The starting design was a 120-residue nanobody set against a largely hydrophobic face of Replication protein A 14 kDa subunit A from Arabidopsis thaliana.

Target sequence: MDTSSPSAFVNGALLRRFIGQKVRTVIQVTGSEIGSVVGKSTDDLQIVVRGSSPPSPLTTYLEVIGIAESDNAIRAETWTNFGNTFDTQNYNELCKLANGEFKHLFI

Starting nanobody: EVQLVESGGGVVQPGGSLRLSCAASGFTIRDRNLYWYRQAAGIERELIAAINVGGETGYVDSVKGRFTISRDNSENTMYLQMNSLRAEDTGLYYCATLDMSYLPGIRFYWGQGTLVTVSS

Predicted structure:
């Protein structure tokens, strides 16, 4: 893992720290519209992901890499189906590790 | 199969020392960042120490100067040397590592924990 990578591991609570920056997150899909996918972050905050060409069909859990537009919105660059089960608690712990006091050791 | 097994816990007096071990099997620790967590009764598990592949270390303030994390890649084992133990250090101690190579996802691997009790 390269700590200089442009995409930061985030959950819903962290998204506001990365507005304008490339982020990586996982959402539980709750809806889909033309041009967007709506879901919940792994810490249960509502997230809207904008962009074309999400996977079809979507699985329940979706990884998104993209640019954070606001505290609850991402412009997608890459979408990845993660299937219908996902360990959200472990993902939240990863986010704490990657963005906490030990982030310089995270590689 | 990836496994982490902690050992070395026990009962110790305040001011005493313990050395915890974390033996890994099913993978080599050489290429992994490694972590110690602890969990006191009724509290969420907390990260207390980390060591990266290059041997750089980090500690939370409550253990700095008292605890030392180390790794022995040839024995596939990580250690936590705990000195000047206090009652608040009592808890279940876990070692952990991340696997970032498993798609589609990220996995933490945890040991079963080893109990440290600091009591007079």
């Amino acid at each position: 893992m390269d700590t200089s990578s442009p995409s930061a591991f985030v959950n819903g609570a962290l998204l506001r720290r990365f507005i304008g920056q490339k982020v990586r997150t996982v959402i539980q899909v709750t809806g889909s519209e033309i041009g967007s996918v709506v879901g919940k972050s792994t810490d249960d905050l509502q997230i809207v992901v904008r962009g074309s060409s999400p996977p079809s069909p979507l699985t329940t859990y979706l990884e998104v890499i993209g640019i954070a537009e606001s505290d609850n919105a991402i412009r997608a660059e890459t979408w990845t189906n993660f299937g219908n089960t996902f360990d959200t608690q472990n993902y939240n712990e990863l986010c704490k590790l990657a963005n906490g006091e030990f982030k310089h050791l995270f590689i | 199969e990836v496994q982490l097994v902690e050992s070395g816990g026990g009962v110790v007096q305040p001011g005493g020392s313990l050395r915890l071990s974390c033996a890994a099997s099913g993978f080599t620790i050489r290429d992994r960042n490694l972590y110690w967590y602890r969990q006191a009764a009724g509290i969420e598990r907390e990260l207390i120490a980390a060591i990266n592949v290059g041997g750089e270390t980090g500690y939370v303030d409550s253990v700095k100067g008292r605890f030392t994390i180390s790794r022995d890649n040839s024995e596939n084992t990580m250690y936590l040397q705990m000195n000047s133990l206090r009652a608040e250090d009592t808890g279940l101690y876990y070692c952990a590592t991340l696997d970032m190579s498993y798609l589609p996802g990220i996995r933490f691997y945890w040991g079963q924990g080893t109990l440290v009790t600091v009591s007079s």

All structures and binding outcomes here were computed, not measured. Numbering is sequential along each chain and follows no antibody scheme.

From CDR3, Leu98, Ile106 and Phe108 covered the target's helical surface from Asn90 to Leu97, while Met100 and Pro104 reached target Phe9 and Phe82. Binder Tyr35 lay against target Leu97, and binder Tyr37 hydrogen-bonded to Glu93. The binder's Leu47, Ala50 and Val60 gathered around target Phe102, and its Asn33 and Asn52 met the target's C-terminal tail.

## Trial 1: Position 108

The Phe108 to Val variant was predicted to bind about as well as the starting design, which remained the running best. The ring had spanned target Asn90, Glu93, Leu94 and Leu97. Valine kept Leu94 and made a backbone hydrogen bond to Asn90. Binder Tyr37 lost target Glu93 while binder Leu98 gained Leu97, so gains and losses may have cancelled.

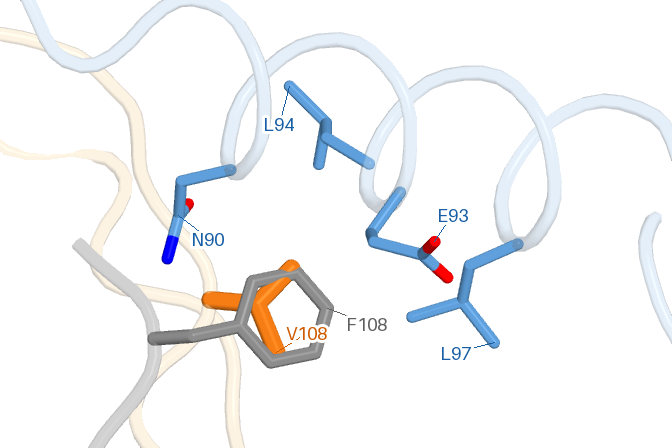
Phe108 to Val, with the old side chain gray, the new one orange, and target Asn90, Glu93, Leu94 and Leu97 blue. Each close-up shows one of several predicted models, with close polar atoms joined by dashes; the discussion ignores those that don't recur across predictions.

## Trial 2: Positions 35 and 108

Tyr35 to Ile was tried with Phe108 to Glu, and modelled binding dropped. Both original rings had touched target Leu97, and the variant could not be placed reliably. A carboxylate near target Glu93 and the leucines was a plausible cause, though the two swaps were not separated.

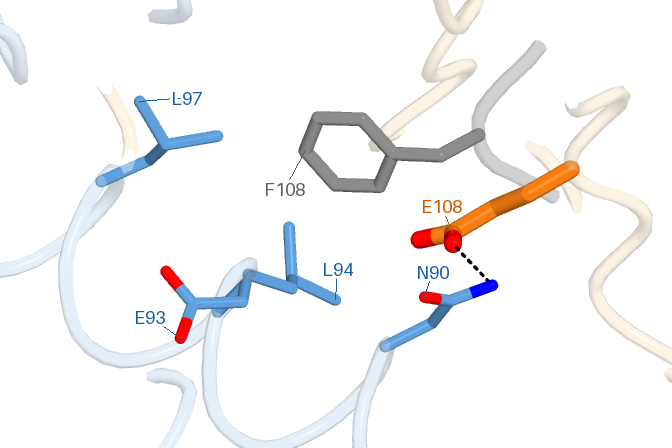
Phe108 to Glu beside target Asn90, Glu93, Leu94 and Leu97.

## Trial 3: Position 100

The binder bearing Met100 to Phe performed like the running best in the prediction. This CDR3 side chain exchanged target Phe9 for Ile107, one hydrophobic partner for another. Binder Trp110 picked up target Asn90, but binder Ala50 and Pro104 came away from Phe102 and Phe82. The swap was not kept.

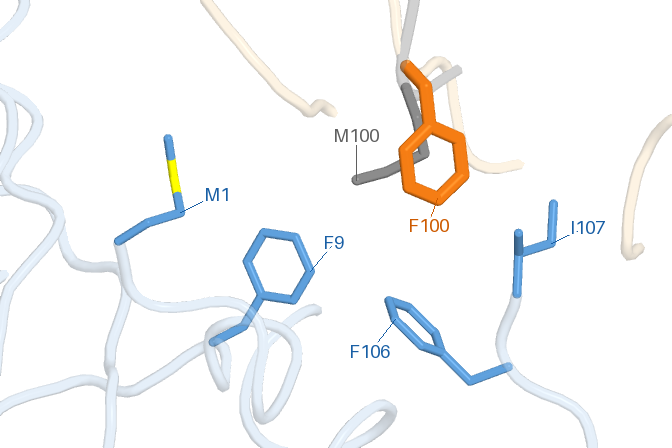
Met100 to Phe among target Met1, Phe9, Phe106 and Ile107.

## Trial 4: Positions 35 and 56

With Tyr35 to Arg and Glu56 to Leu installed, the nanobody was expected to be a far inferior binder. Tyr35 had rested on target Leu97, whereas Glu56 in CDR2 only grazed Leu105. No trustworthy pose emerged. Putting a charge against leucine seemed the likelier problem, but either swap could have contributed.

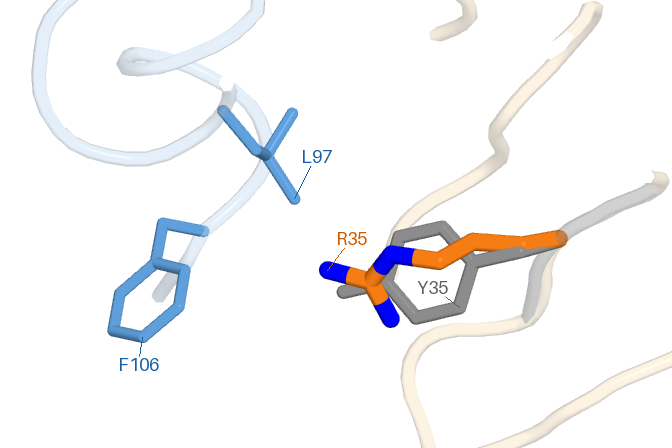
Tyr35 to Arg near target Leu97 and Phe106, with the old binder laid onto the new pose.

## Trial 5: Position 35

With Tyr35 to Met, predicted binding was essentially unaffected. The CDR1 side chain moved from target Leu97 to Phe106, which binder Asn33 and Ala50 now also touched, while binder Leu98 lost Leu94. A flexible nonpolar residue could apparently stand in for the ring, but tyrosine stayed.

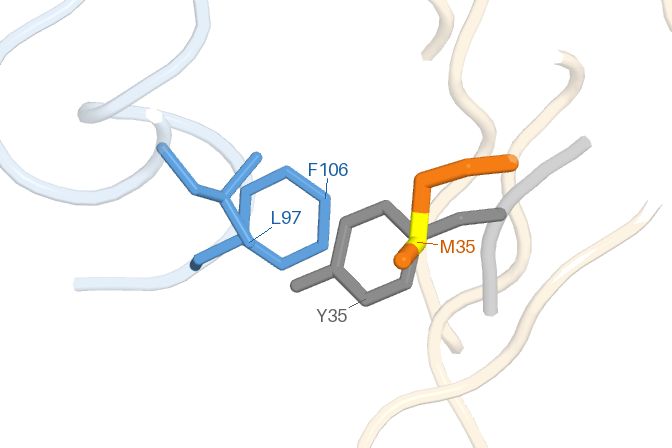
Tyr35 to Met beside target Leu97 and Phe106.

## Trial 6: Positions 98 and 108

The variant combining Leu98 to Val and Phe108 to Val was predicted to bind more avidly, and became the running best. Val98 kept the leucine's partners, target Leu94 and Phe106. Val108 gave up Leu97 but lay against Glu93 and Leu94, its backbone hydrogen-bonding to Asn90. Binder Tyr37 again lost Glu93.

Since Val108 alone had been neutral, the gain came from Val98 or from the pairing. Two compact side chains may have let CDR3 settle better against the helix.

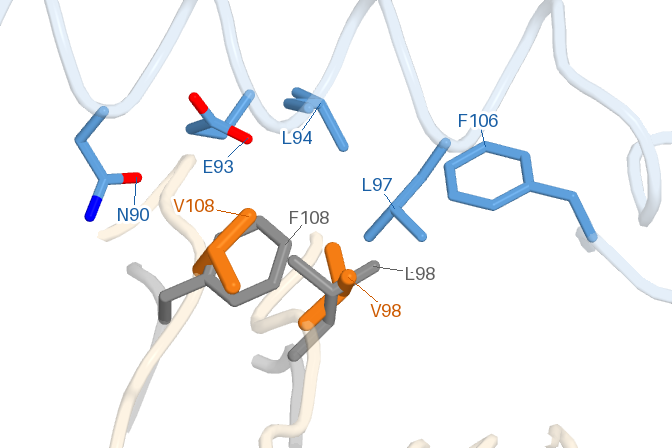
Leu98 to Val and Phe108 to Val against target Asn90, Glu93, Leu94, Leu97 and Phe106.

## Trial 7: Position 103

Leu103 to Tyr was tried, and modelled binding held steady. Leucine had touched target Phe82. Tyrosine kept that, reached Met1, and both packed against and hydrogen-bonded to Arg24 and Glu63. Those bonds may only have repaid the cost of displacing water, and the swap was not kept.

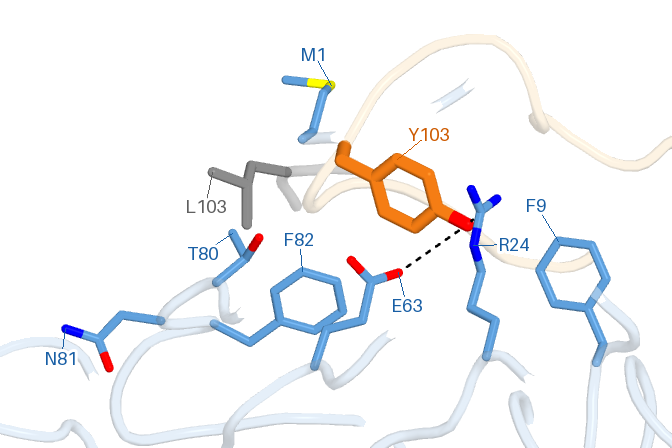
Leu103 to Tyr with target residues including Met1, Arg24, Glu63 and Phe82.

## Trial 8: Position 98

The binder bearing Val98 to Asn fell far short of the running best in the prediction. Valine had sat against target Leu94 and Phe106, and the variant had no dependable pose. Asparagine is similar in size, so the likely fault was an amide stranded among nonpolar groups.

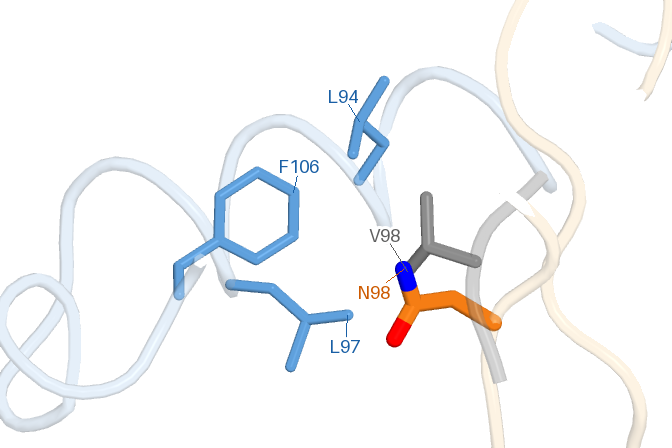
Val98 to Asn beside target Leu94, Leu97 and Phe106.

## Trial 9: Positions 58 and 59

With Gly58 to Ala and Tyr59 to Phe installed in CDR2, the nanobody was expected to be an equivalent binder. The new methyl group firmed up a glancing contact with target Phe102, while either ring at 59 only skimmed Glu101 and Phe102. Both positions looked peripheral, and neither swap was carried forward.

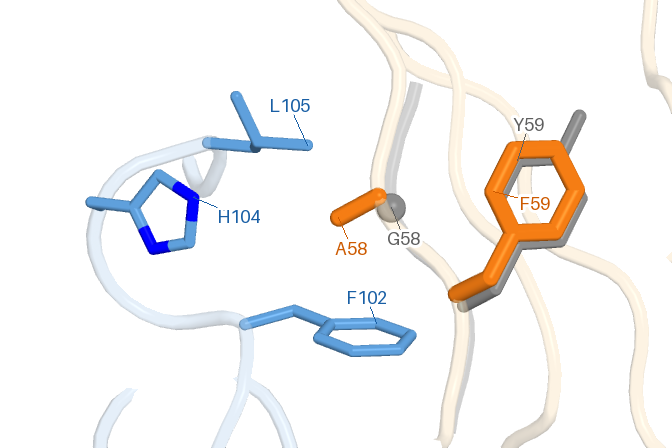
Gly58 to Ala and Tyr59 to Phe near target Phe102, His104 and Leu105.

## Trial 10: Position 108

With Val108 to Glu, predicted binding suffered badly. Valine had packed against target Glu93 and Leu94, and the variant could not be positioned with confidence. Charge repulsion and lost hydrophobic packing probably both counted. This single swap also supported the suspicion about glutamate in trial 2.

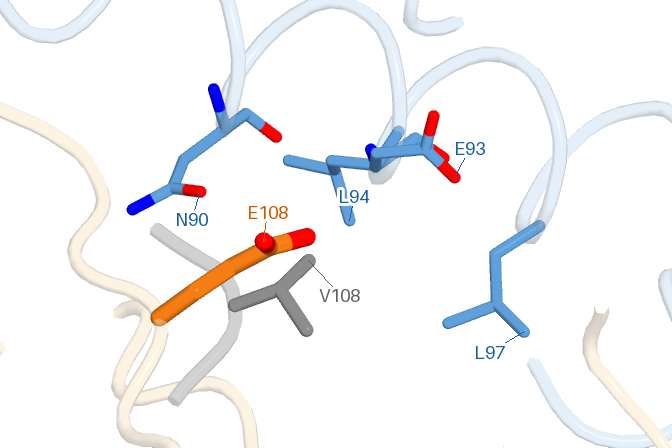
Val108 to Glu beside target Asn90, Glu93, Leu94 and Leu97.

## Trial 11: Position 33

The Asn33 to Glu variant was predicted to bind about as well as the running best. This CDR1 residue traded a hydrogen bond to the backbone of target Leu105 for packing against Ile107. Binder Tyr37 gained target Leu97, but binder Glu44 came near the like-charged Glu93. The hydrogen bond seemed replaceable, though asparagine stayed.

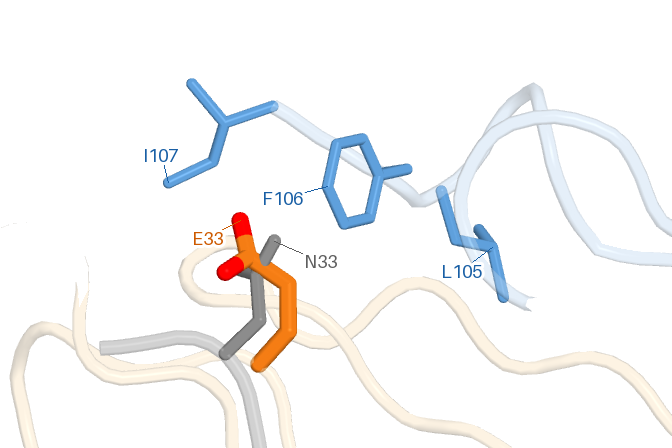
Asn33 to Glu alongside target Leu105, Phe106 and Ile107.

## Trial 12: Position 103

Leu103 to His was tried, and modelled binding fell. Histidine left target Phe82 and merely brushed Thr80, while contacts around the target's tail rearranged. Leucine and tyrosine had both reached Phe82 and fared alike, which suggested that covering this ring was the position's main job.

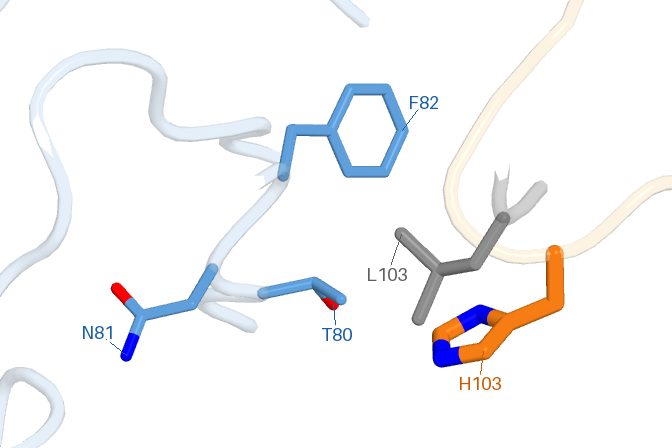
Leu103 to His near target Thr80, Asn81 and Phe82.

## Trial 13: Position 100

The binder bearing Met100 to Thr outperformed the running best in the prediction and replaced it. Both side chains touched target Phe9 and Phe106, so the contacts did not explain the gain. Possibly a short, branched residue had less freedom to lose on binding.

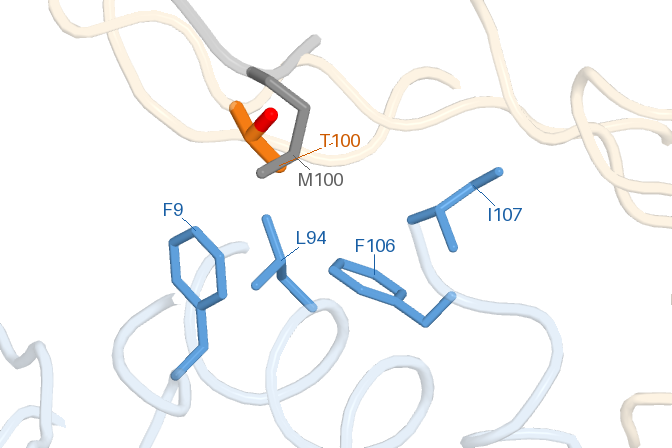
Met100 to Thr among target Phe9, Leu94, Phe106 and Ile107.

## Trial 14: Position 102

With Tyr102 to Asn installed, the nanobody was expected to be a superior binder, and the swap was kept. Tyrosine had only grazed target Arg24 and Phe82, and asparagine made no persistent contact. However, binder Val98 gained packing on target Leu94, as did binder Pro104 on Phe82. The benefit was probably indirect, with CDR3 seating better without the ring.

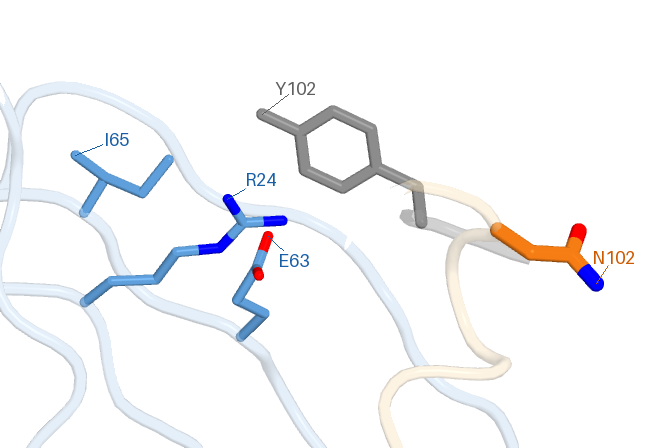
Tyr102 to Asn near target Arg24, Glu63 and Ile65.

## Trial 15: Position 100

With Thr100 to Phe, predicted binding suffered heavily. Threonine now touched just target Phe9, and the ring added Phe106. But binder Asn52 and Val53 lost target Ile107, Val108 lost its packing on Glu93, and binder Asp61 approached the like-charged Glu101. A new salt bridge from binder Glu44 to target Lys96 did not compensate. Phenylalanine had been tolerated in trial 3, so the remodelled loop may have had less room for it.

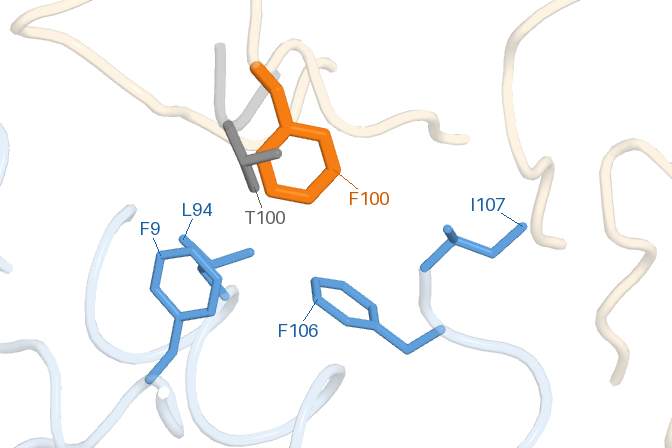
Thr100 to Phe among target Phe9, Leu94, Phe106 and Ile107.

## Trial 16: Position 108

The Val108 to Phe variant was predicted to bind far less avidly than the running best. The restored ring touched target Asn90, Glu93 and Leu97, but lacked valine's backbone hydrogen bond and its contact with Leu94. Binder Val98 and Thr100 also lost Leu94 and Phe9, although Tyr37 regained Glu93. A choice that had been neutral in trial 1 now mattered, presumably because the smaller neighbours depended on a close fit.

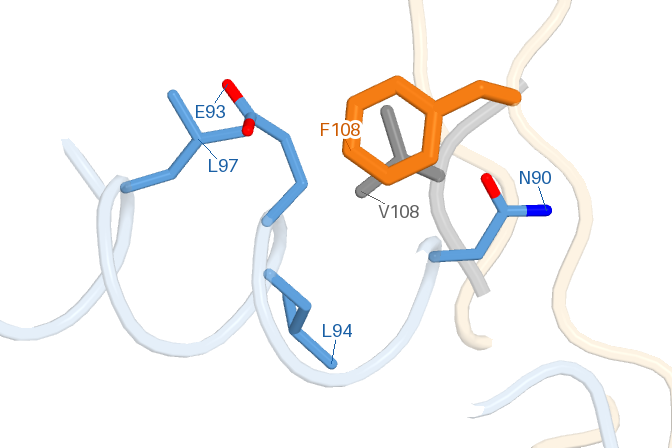
Val108 to Phe against target Asn90, Glu93, Leu94 and Leu97.

## Trial 17: Position 107

Arg107 to Glu was tried, and modelled binding dropped sharply. This CDR3 arginine had formed a salt bridge with target Asp87 and leaned on Asn90. Glutamate hydrogen-bonded to Asn90 but faced Asp87 with the same charge, a likely source of repulsion. Farther away, binder Asn52 and Val53 lost target Ile107, and binder Val60 lost Phe102.

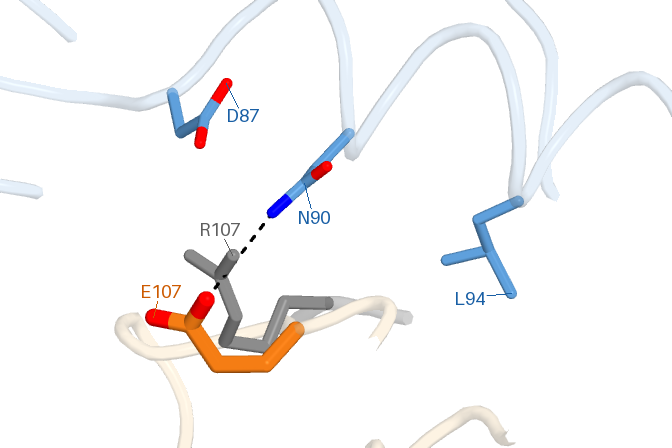
Arg107 to Glu beside target Asp87, Asn90 and Leu94.

## The overall best design

The best design came from trial 14 and carried Leu98 to Val, Met100 to Thr, Tyr102 to Asn and Phe108 to Val, each shrinking a CDR3 side chain. It was predicted to bind far better than the start, with moderate confidence in the modelled interface.

Final nanobody: EVQLVESGGGVVQPGGSLRLSCAASGFTIRDRNLYWYRQAAGIERELIAAINVGGETGYVDSVKGRFTISRDNSENTMYLQMNSLRAEDTGLYYCATVDTSNLPGIRVYWGQGTLVTVSS

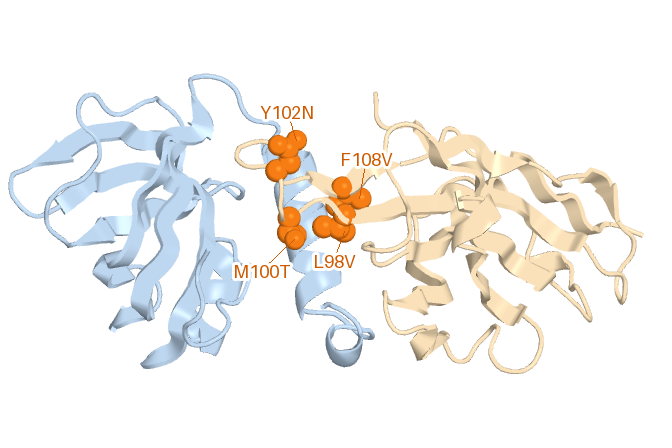
The final complex, with the target pale blue, the binder pale orange and the side chains that differ from the start as orange spheres.

## What this target wants

The predictions favored compact, nonpolar side chains at binder positions 98 and 108 over target Leu94, with the backbone at 108 bonded to Asn90. They preferred threonine at 100 against target Phe9, a residue at 103 able to cover Phe82, and arginine at 107 opposite Asp87. Asparagine did better than tyrosine at 102 despite making no lasting contact. Around this core, binder position 35 accepted tyrosine or methionine, binder Leu47, Ala50 and Val60 enclosed target Phe102, and binder Asn52 and Val53 held the tail.

The predictions disfavored asparagine at 98, histidine at 103, negative charge at 107 or 108, and possibly arginine at 35. Once CDR3 had been trimmed, they also penalized phenylalanine at 100 or 108. Extra contacts at the rim brought no predicted gain, so how well the loop fitted as a whole seemed to matter more than how much each side chain touched.